Reviewing a minibinder for a Burkholderia acetyltransferase

The target is a GCN5-related N-acetyltransferase from Burkholderia, possibly a single domain of the full protein. Its site is mostly helical, with a proline-bearing hydrophobic stretch beside a mix of polar and nonpolar side chains.

Target sequence: MRFNAGIPPRANPDMPSTISLRPASPQDVPFLLRLRQLTMTEHLQRVGTPTDDDAHHQRIAAHFEDAMIVCEGADAAPIGLLKVTRATAEWYVHQIQILPSRQGQGIGAAVLRELLVEAAREPVPVALGVLRGNPARRLYERLGFQLVAETERSATLIWRA

The starting binder, 63 residues long: EYLKFTDENKEIVKKLFEKKMKENPHLKSFFGFFIRKTLKGELTYKDEKLLKRFGFDISEEIE

A model of the two together, with the target as the first chain:
Amino acid sequence: MRFNAGIPPRANPDMPSTISLRPASPQDVPFLLRLRQLTMTEHLQRVGTPTDDDAHHQRIAAHFEDAMIVCEGADAAPIGLLKVTRATAEWYVHQIQILPSRQGQGIGAAVLRELLVEAAREPVPVALGVLRGNPARRLYERLGFQLVAETERSATLIWRA
Amino acid sequence: EYLKFTDENKEIVKKLFEKKMKENPHLKSFFGFFIRKTLKGELTYKDEKLLKRFGFDISEEIE
């Protein structure tokens, strides 16, 4: 496997050996649009955020250089997205999404856990936002993320080694 | 922040996006998004940078 685009070889033994990450390319945009439609529409509607395709494209375009496609199997089938800006003082997870058909198998947790292993080695804190009512917040809290700010629409959580 | 275009330059940029849509039918809706941003005056310098990474350099086609 090629380890380009700043992603080091997998160091966390808990990550399934069939899961890999690669930089997103323009050809991934249709997959990313579908992924957002399948995973985010209900959450965005609940907090009153626009859900049309242009709103999704705006989010896809933002920080695109930080987008990694989560792939599964020998064919590297795209099943998700991890988008993380790795600033010197803090890493920020903009998005982590797994196709609904692949959820419930710990893939998102494994991807996040590997990121946290890397962050601990720097060390650097990891921050993220989660929309109000999104059940992913329980996963983040189980991984050690703690609440630092909250609005009517979202919460900011931080993980520290 | 926002790129500023004359009405003439908006048409030039729109036609360039339409050419890219023909070359990349699977990205039609994505380039359509950028056309709408251009016409609204909402295309940003960050958008331009991303488009260059996609192989589309609008700065060479306009003044």
């Amino acid at each position: 496997m090629r380890f380009n685009a700043g992603i080091p070889p997998r160091a966390n033994p808990d990550m399934p050996s069939t899961i890999s990450l690669r930089p997103a390319s323009p050809q991934d945009v249709p997959f990313l649009l579908r992924l957002r439609q399948l995973t985010m529409t209900e959450h965005l509607q609940r907090v009153g955020t626009p859900t049309d395709d242009d709103a999704h494209h705006q989010r896809i375009a933002a920080h695109f250089e930080d987008a990694m496609i989560v792939c599964e199997g020998a064919d590297a089938a795209p099943i998700g997205l991890l988008k993380v800006t790795r600033a010197t003082a803090e890493w920020y997870v903009h998005q982590i999404q797994i196709l609904p058909s692949r959820q419930g198998q710990g893939i998102g947790a494994a991807v996040l856990r590997e990121l946290l292993v890397e962050a601990a080695r720097e060390p650097v804190p990891v921050a993220l936002g989660v929309l109000r009512g999104n059940p992913a917040r329980r996963l983040y809290e189980r991984l050690g993320f703690q609440l630092v700010a909250e609005t009517e629409r979202s919460a900011t959580l931080i993980w520290r080694a | 922040e926002y790129l500023k275009f004359t009405d003439e330059n908006k048409e030039i940029v729109k036609k360039l996006f339409e050419k890219k849509m023909k070359e990349n039918p699977h990205l039609k809706s994505f380039f359509g998004f950028f056309i709408r941003k251009t016409l609204k005056g909402e295309l940003t310098y960050k958008d331009e940078k991303l488009l260059k990474r996609f192989g589309f350099d609008i700065s060479e086609e306009i003044e």

All structures and binding effects described here are computed, and none is measured in a laboratory. Every swap is in the binder, and each mutant is compared with the baseline, the best design up to that point.

The first mutant is Ser29→His/Arg53→Lys. Ser29, in binder helix 2, grazes target Leu33 and His57, while Arg53, in helix 3, brushes target Glu65. Predicted binding is much weaker, and no reliable bound arrangement emerges. Such light contacts explain little, though position 29 may suit a small polar side chain better than a ring.

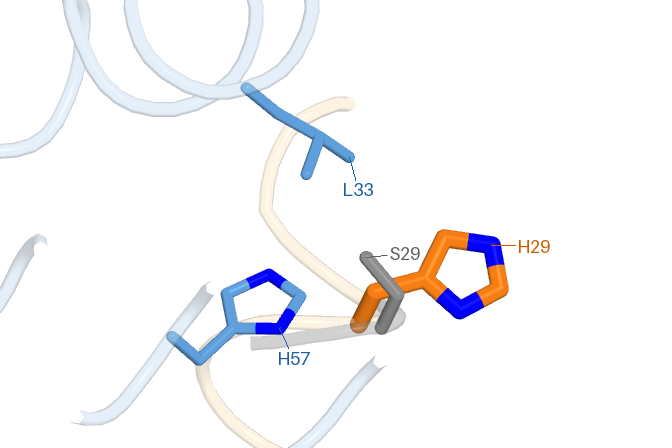
Ser29→His near target Leu33 and His57, with the old side chain gray, the new one orange and target residues blue. These views use one predicted model apiece and draw its polar contacts as dashes; the text counts only contacts that most of the models share.

Ser29→Tyr/Arg36→Thr changes the same serine and a helix 2 arginine that forms a salt bridge with target Asp54. The pair is computed to be strongly unfavorable, leaving the binder's placement uncertain. Threonine is short and uncharged, so it cannot replace the bridge, and tyrosine may also fit poorly.

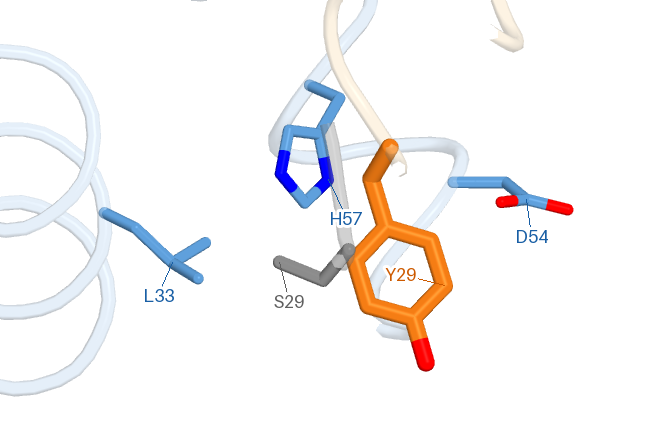
Ser29→Tyr with target Leu33, Asp54 and His57.

Ser29→His/Phe54→Leu combines the histidine with a swap in helix 3, where Phe54 rests against target Pro26, Val29 and Phe64. Predicted binding is far weaker, with no dependable complex. Leucine may cover this hydrophobic patch less well than a flat ring, but His29 could equally be responsible.

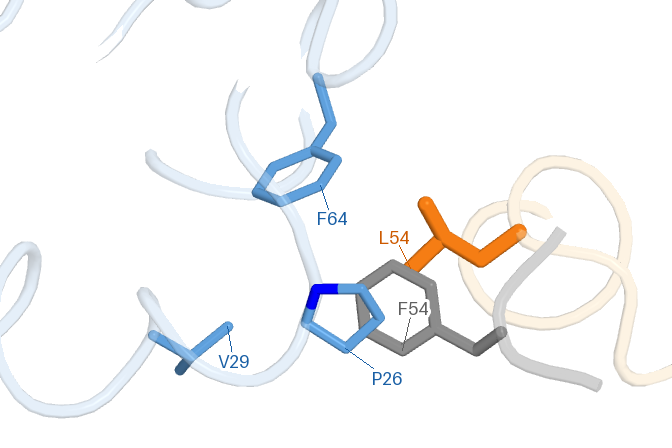
Phe54→Leu with target Pro26, Val29 and Phe64.

His26→Phe/Phe33→Ile/Arg53→Ile/Phe54→Trp reaches across the interface. His26, in a binder loop, hydrogen-bonds to target Gln27 and lies against it and Pro30. Phe33, in helix 2, covers target Asp54, His57 and Gln58, while Arg53 and Phe54 sit as described. The set is computed to be highly unfavorable, and the binder finds no clear position. Phenylalanine cannot keep the hydrogen bond of His26, and the reshaped side chains at 33 and 54 may disturb packing.

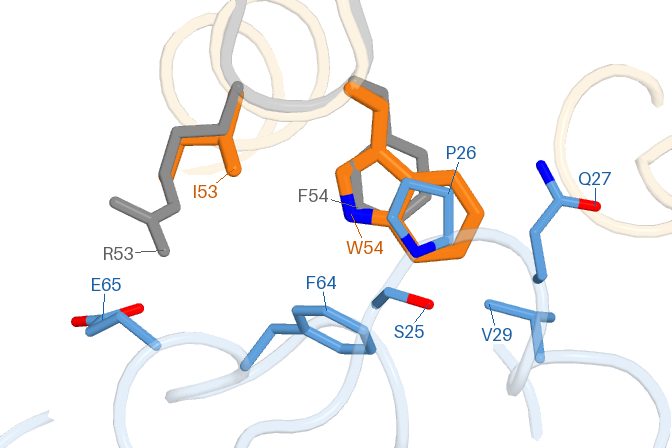
Phe54→Trp/Arg53→Ile, overlaid on the baseline pose, near target Pro26, Val29, Phe64 and Glu65.

Phe33→Met/Leu50→Arg replaces the helix 2 ring and a helix 3 leucine that contacts target Ala61 and Phe64. Predicted binding becomes much weaker, and the modelled placement is unreliable. Putting a charge against a nonpolar surface is a plausible cost, as is trading a rigid ring for a flexible chain.

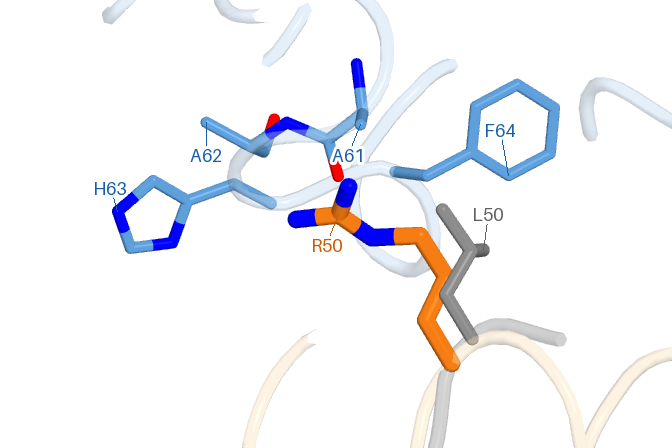
Leu50→Arg, overlaid on the baseline pose, beside target Ala61 and Phe64.

His26→Tyr/Thr38→Val alters the loop residue on target Gln27 and Pro30, plus a helix 2 threonine with no lasting target contact. Predicted binding is stronger, and this mutant becomes the baseline. Tyr26 keeps both the hydrogen bond and the packing. Binder Phe30 gains contact with target Ala61, while binder Leu27 loses target Pro30. Tyrosine's larger ring may suit the proline surface while still offering a polar group, though Val38 could contribute indirectly.

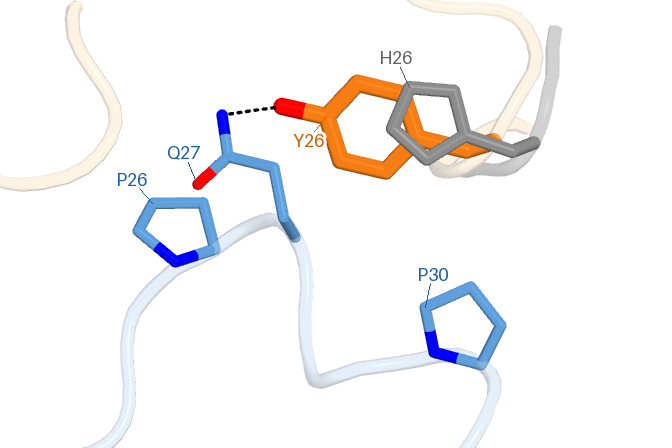
His26→Tyr with target Pro26, Gln27 and Pro30.

In Leu27→Met/Phe33→Ala, the loop leucine being replaced touches target Val29, and the phenylalanine spans target Asp54, His57 and Gln58. The result is computed to be very unfavorable, without a trustworthy bound structure. Alanine removes the entire ring, which probably leaves that surface poorly covered; the effect of Met27 cannot be separated.

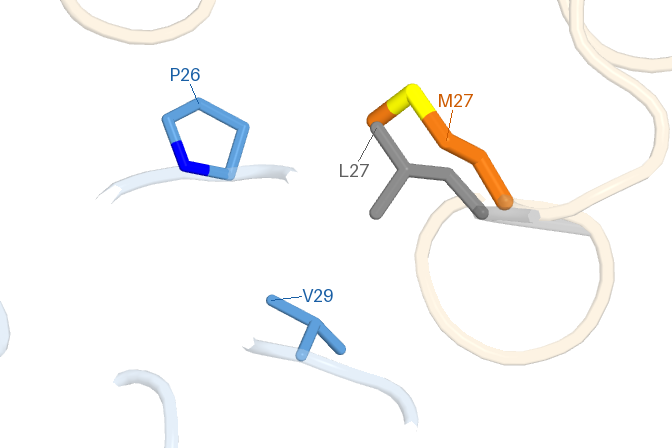
Leu27→Met, overlaid on the baseline pose, near target Pro26 and Val29.

Tyr26→His/Ser29→Ala/Phe30→Asn/Phe33→Tyr restores the original loop residue against target Gln27 and Pro30 and changes helix 2. In this baseline Ser29 hydrogen-bonds to target His57, Phe30 sits against target Val29, His57 and Ala61, and Phe33 keeps its usual partners. Predicted binding is far weaker, and no settled complex appears. Alanine lacks serine's hydroxyl, and asparagine puts a small polar group where a hydrophobic ring lay, so either might account for the loss.

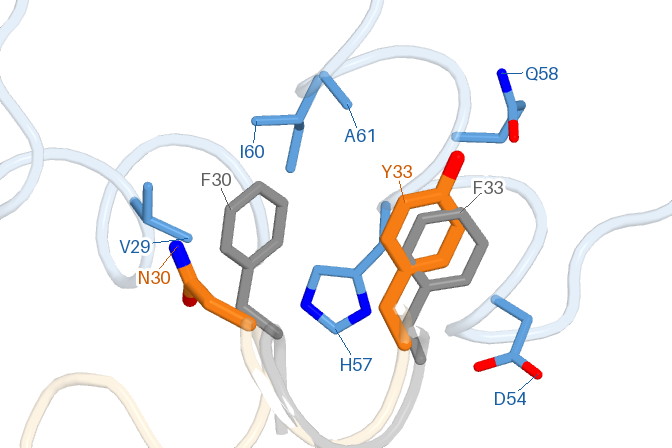
Phe30→Asn/Phe33→Tyr, overlaid on the baseline pose, with target Val29, Asp54, His57, Gln58 and Ala61.

Arg36→Ala/Phe54→Val shortens the arginine paired with target Asp54 and the ring on target Pro26, Val29 and Phe64. Together the swaps are computed to be strongly unfavorable, with the binding position unresolved. Giving up the salt bridge and hydrophobic coverage at once is the likely reason.

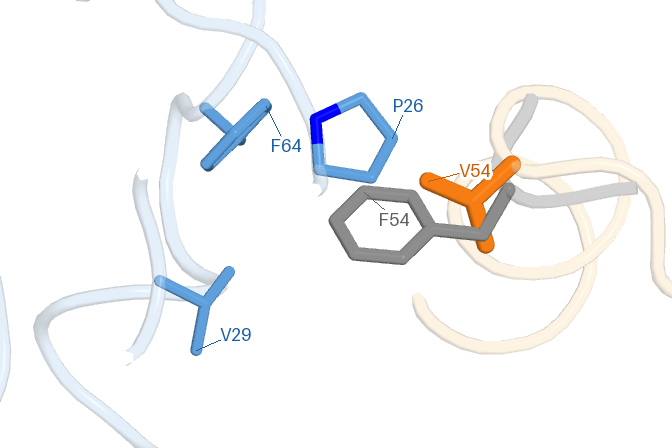
Phe54→Val, overlaid on the baseline pose, with target Pro26, Val29 and Phe64.

Leu16→Glu/Ile35→Leu/Glu48→Val/Glu61→Tyr makes a swap in each of helices 1, 2 and 3 and in a loop, all at residues without persistent target contact. This combination is computed to be favorable and is carried forward as the baseline. The new residues make no regular target contact either, so contacts do not explain the gain. An effect on the binder's own fold is possible.

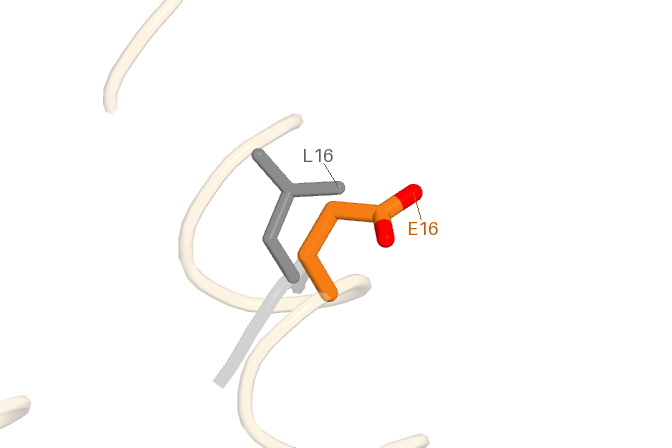
Leu16→Glu, with no target residue near enough to be drawn.

Ser29→Glu/Phe30→Leu/Phe34→Leu/Arg53→Leu changes the serine bonded to target His57 and the ring on target Val29, His57 and Ala61. It also replaces Phe34 in helix 2, which skims target Ala61, and Arg53, now lying against target Glu65. Much weaker binding is predicted, with no convincing placement. Glutamate may be too long to reproduce serine's hydrogen bond, and leucine may not match the face of Phe30.

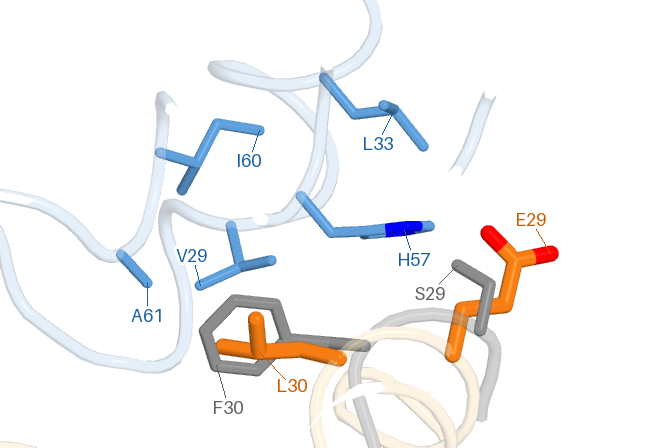
Phe30→Leu/Ser29→Glu with target Val29, Leu33, His57, Ile60 and Ala61.

Leu27→Met/Phe33→Trp revisits the leucine on target Val29 and the ring on target Asp54, His57 and Gln58. Predicted binding is much weaker. Both new residues keep the old contacts, with Met27 adding target Pro30 and Trp33 adding target Ala61, but binder Tyr26 loses its packing against target Gln27 and Pro30. The new shapes may shift the loop out of position, a reminder that extra contacts at a swap can coincide with losses elsewhere.

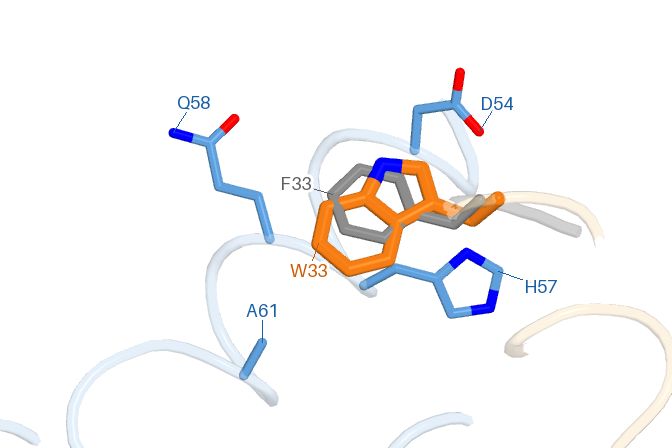
Phe33→Trp with target Asp54, His57, Gln58 and Ala61.

Phe34→Val/Arg36→Met/Arg53→Glu/Phe54→Val involves a light touch on target Ala61, the bridge to target Asp54, the contact with target Glu65 and the packing on target Pro26, Val29 and Phe64, respectively. It is computed to be highly unfavorable and yields no reliable complex. Methionine cannot form the bridge, Glu53 may repel the target's glutamate, and Val54 probably leaves the hydrophobic patch underfilled.

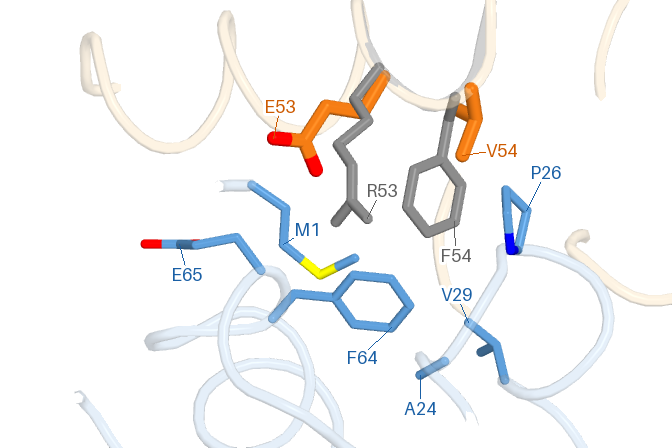
Phe54→Val/Arg53→Glu, overlaid on the baseline pose, near target Pro26, Val29, Phe64 and Glu65.

Ser29→His/Phe30→Pro replaces adjacent helix 2 residues that both meet target His57, with Phe30 also reaching target Val29 and Ala61. Here predicted binding is far weaker, and the bound arrangement is uncertain. Besides removing the aromatic ring, proline may distort the helix, and His29 could add to the cost.

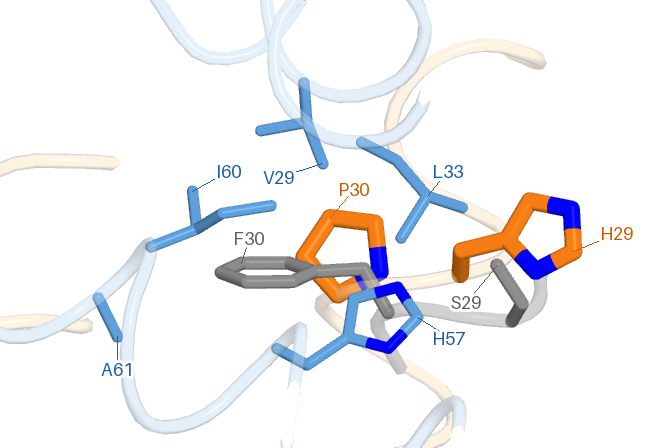
Phe30→Pro/Ser29→His with target Val29, Leu33, His57, Ile60 and Ala61.

Tyr26→His/Phe30→Ser/Phe33→Leu/Arg53→Thr exchanges the tyrosine on target Gln27 and Pro30, both helix 2 rings that meet target His57, and the arginine on target Glu65. The mutant is computed to be very unfavorable, with no well-defined position on the target. Every replacement is smaller, so lost packing is a reasonable inference, although no single swap can be blamed.

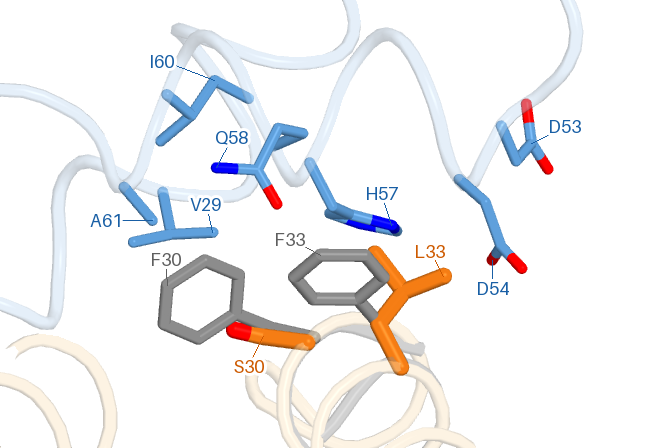
Phe30→Ser/Phe33→Leu, overlaid on the baseline pose, with target Val29, Asp54, His57, Gln58 and Ala61.

Lys20→Ala/Phe56→Val changes a helix 1 residue and a loop residue, neither in sustained contact with the target. Stronger binding is predicted, and the mutant becomes the baseline. Ala20 and Val56 likewise make no consistent target contact, leaving the gain unexplained by the interface. Alanine's preference for helices might play a part.

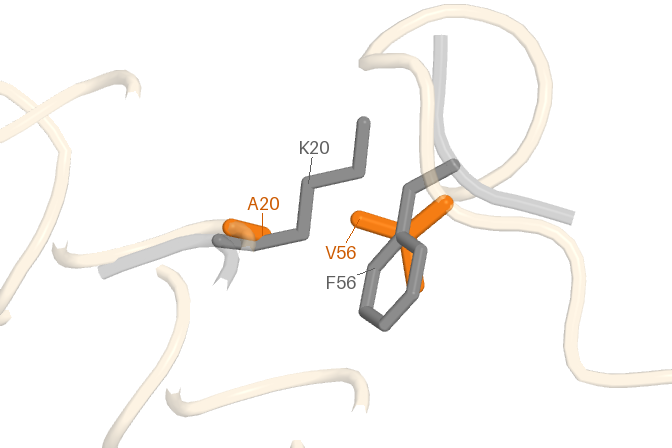
Lys20→Ala/Phe56→Val, with no target residue near enough to be drawn.

That baseline is the best design overall, with a confidently modelled interface and much stronger predicted binding than the start. It carries Leu16→Glu/Lys20→Ala/His26→Tyr/Ile35→Leu/Thr38→Val/Glu48→Val/Phe56→Val/Glu61→Tyr.

Final sequence: EYLKFTDENKEIVKKEFEKAMKENPYLKSFFGFFLRKVLKGELTYKDVKLLKRFGVDISEYIE

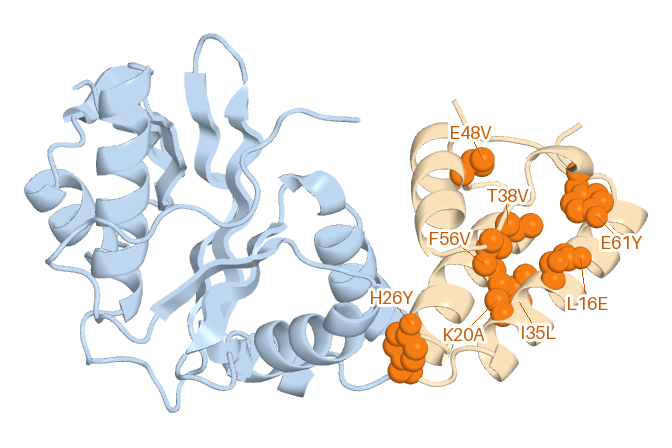
The whole final complex, with the target pale blue, the binder pale orange and side chains that differ from the start as orange spheres.

For this target, the predictions favor keeping the hydrophobic center of the interface: binder Phe30 on target Val29, His57 and Ala61, binder Phe33 on target Asp54, His57 and Gln58, and binder Phe54 on target Pro26, Val29 and Phe64. Leucines at binder positions 27 and 50 extend that packing to target Pro26 and Val29, and to target Ala61 and Phe64, respectively. Around them, the favored binder residues are a hydrogen-bonding aromatic such as Tyr26 for target Gln27 and Pro30, a small polar Ser29 for target His57, and a positive Arg36 for target Asp54. Binder Arg53 ends up against target Phe64, and its role is less certain.

The predictions argue against shrinking or enlarging the three central rings, replacing Ser29, neutralizing Arg36, or putting a charge at binder position 50. Because swaps always come in groups, these preferences are inferred rather than isolated. The computed gains come from mutants that leave those residues intact and otherwise change position 26 or positions without steady target contact.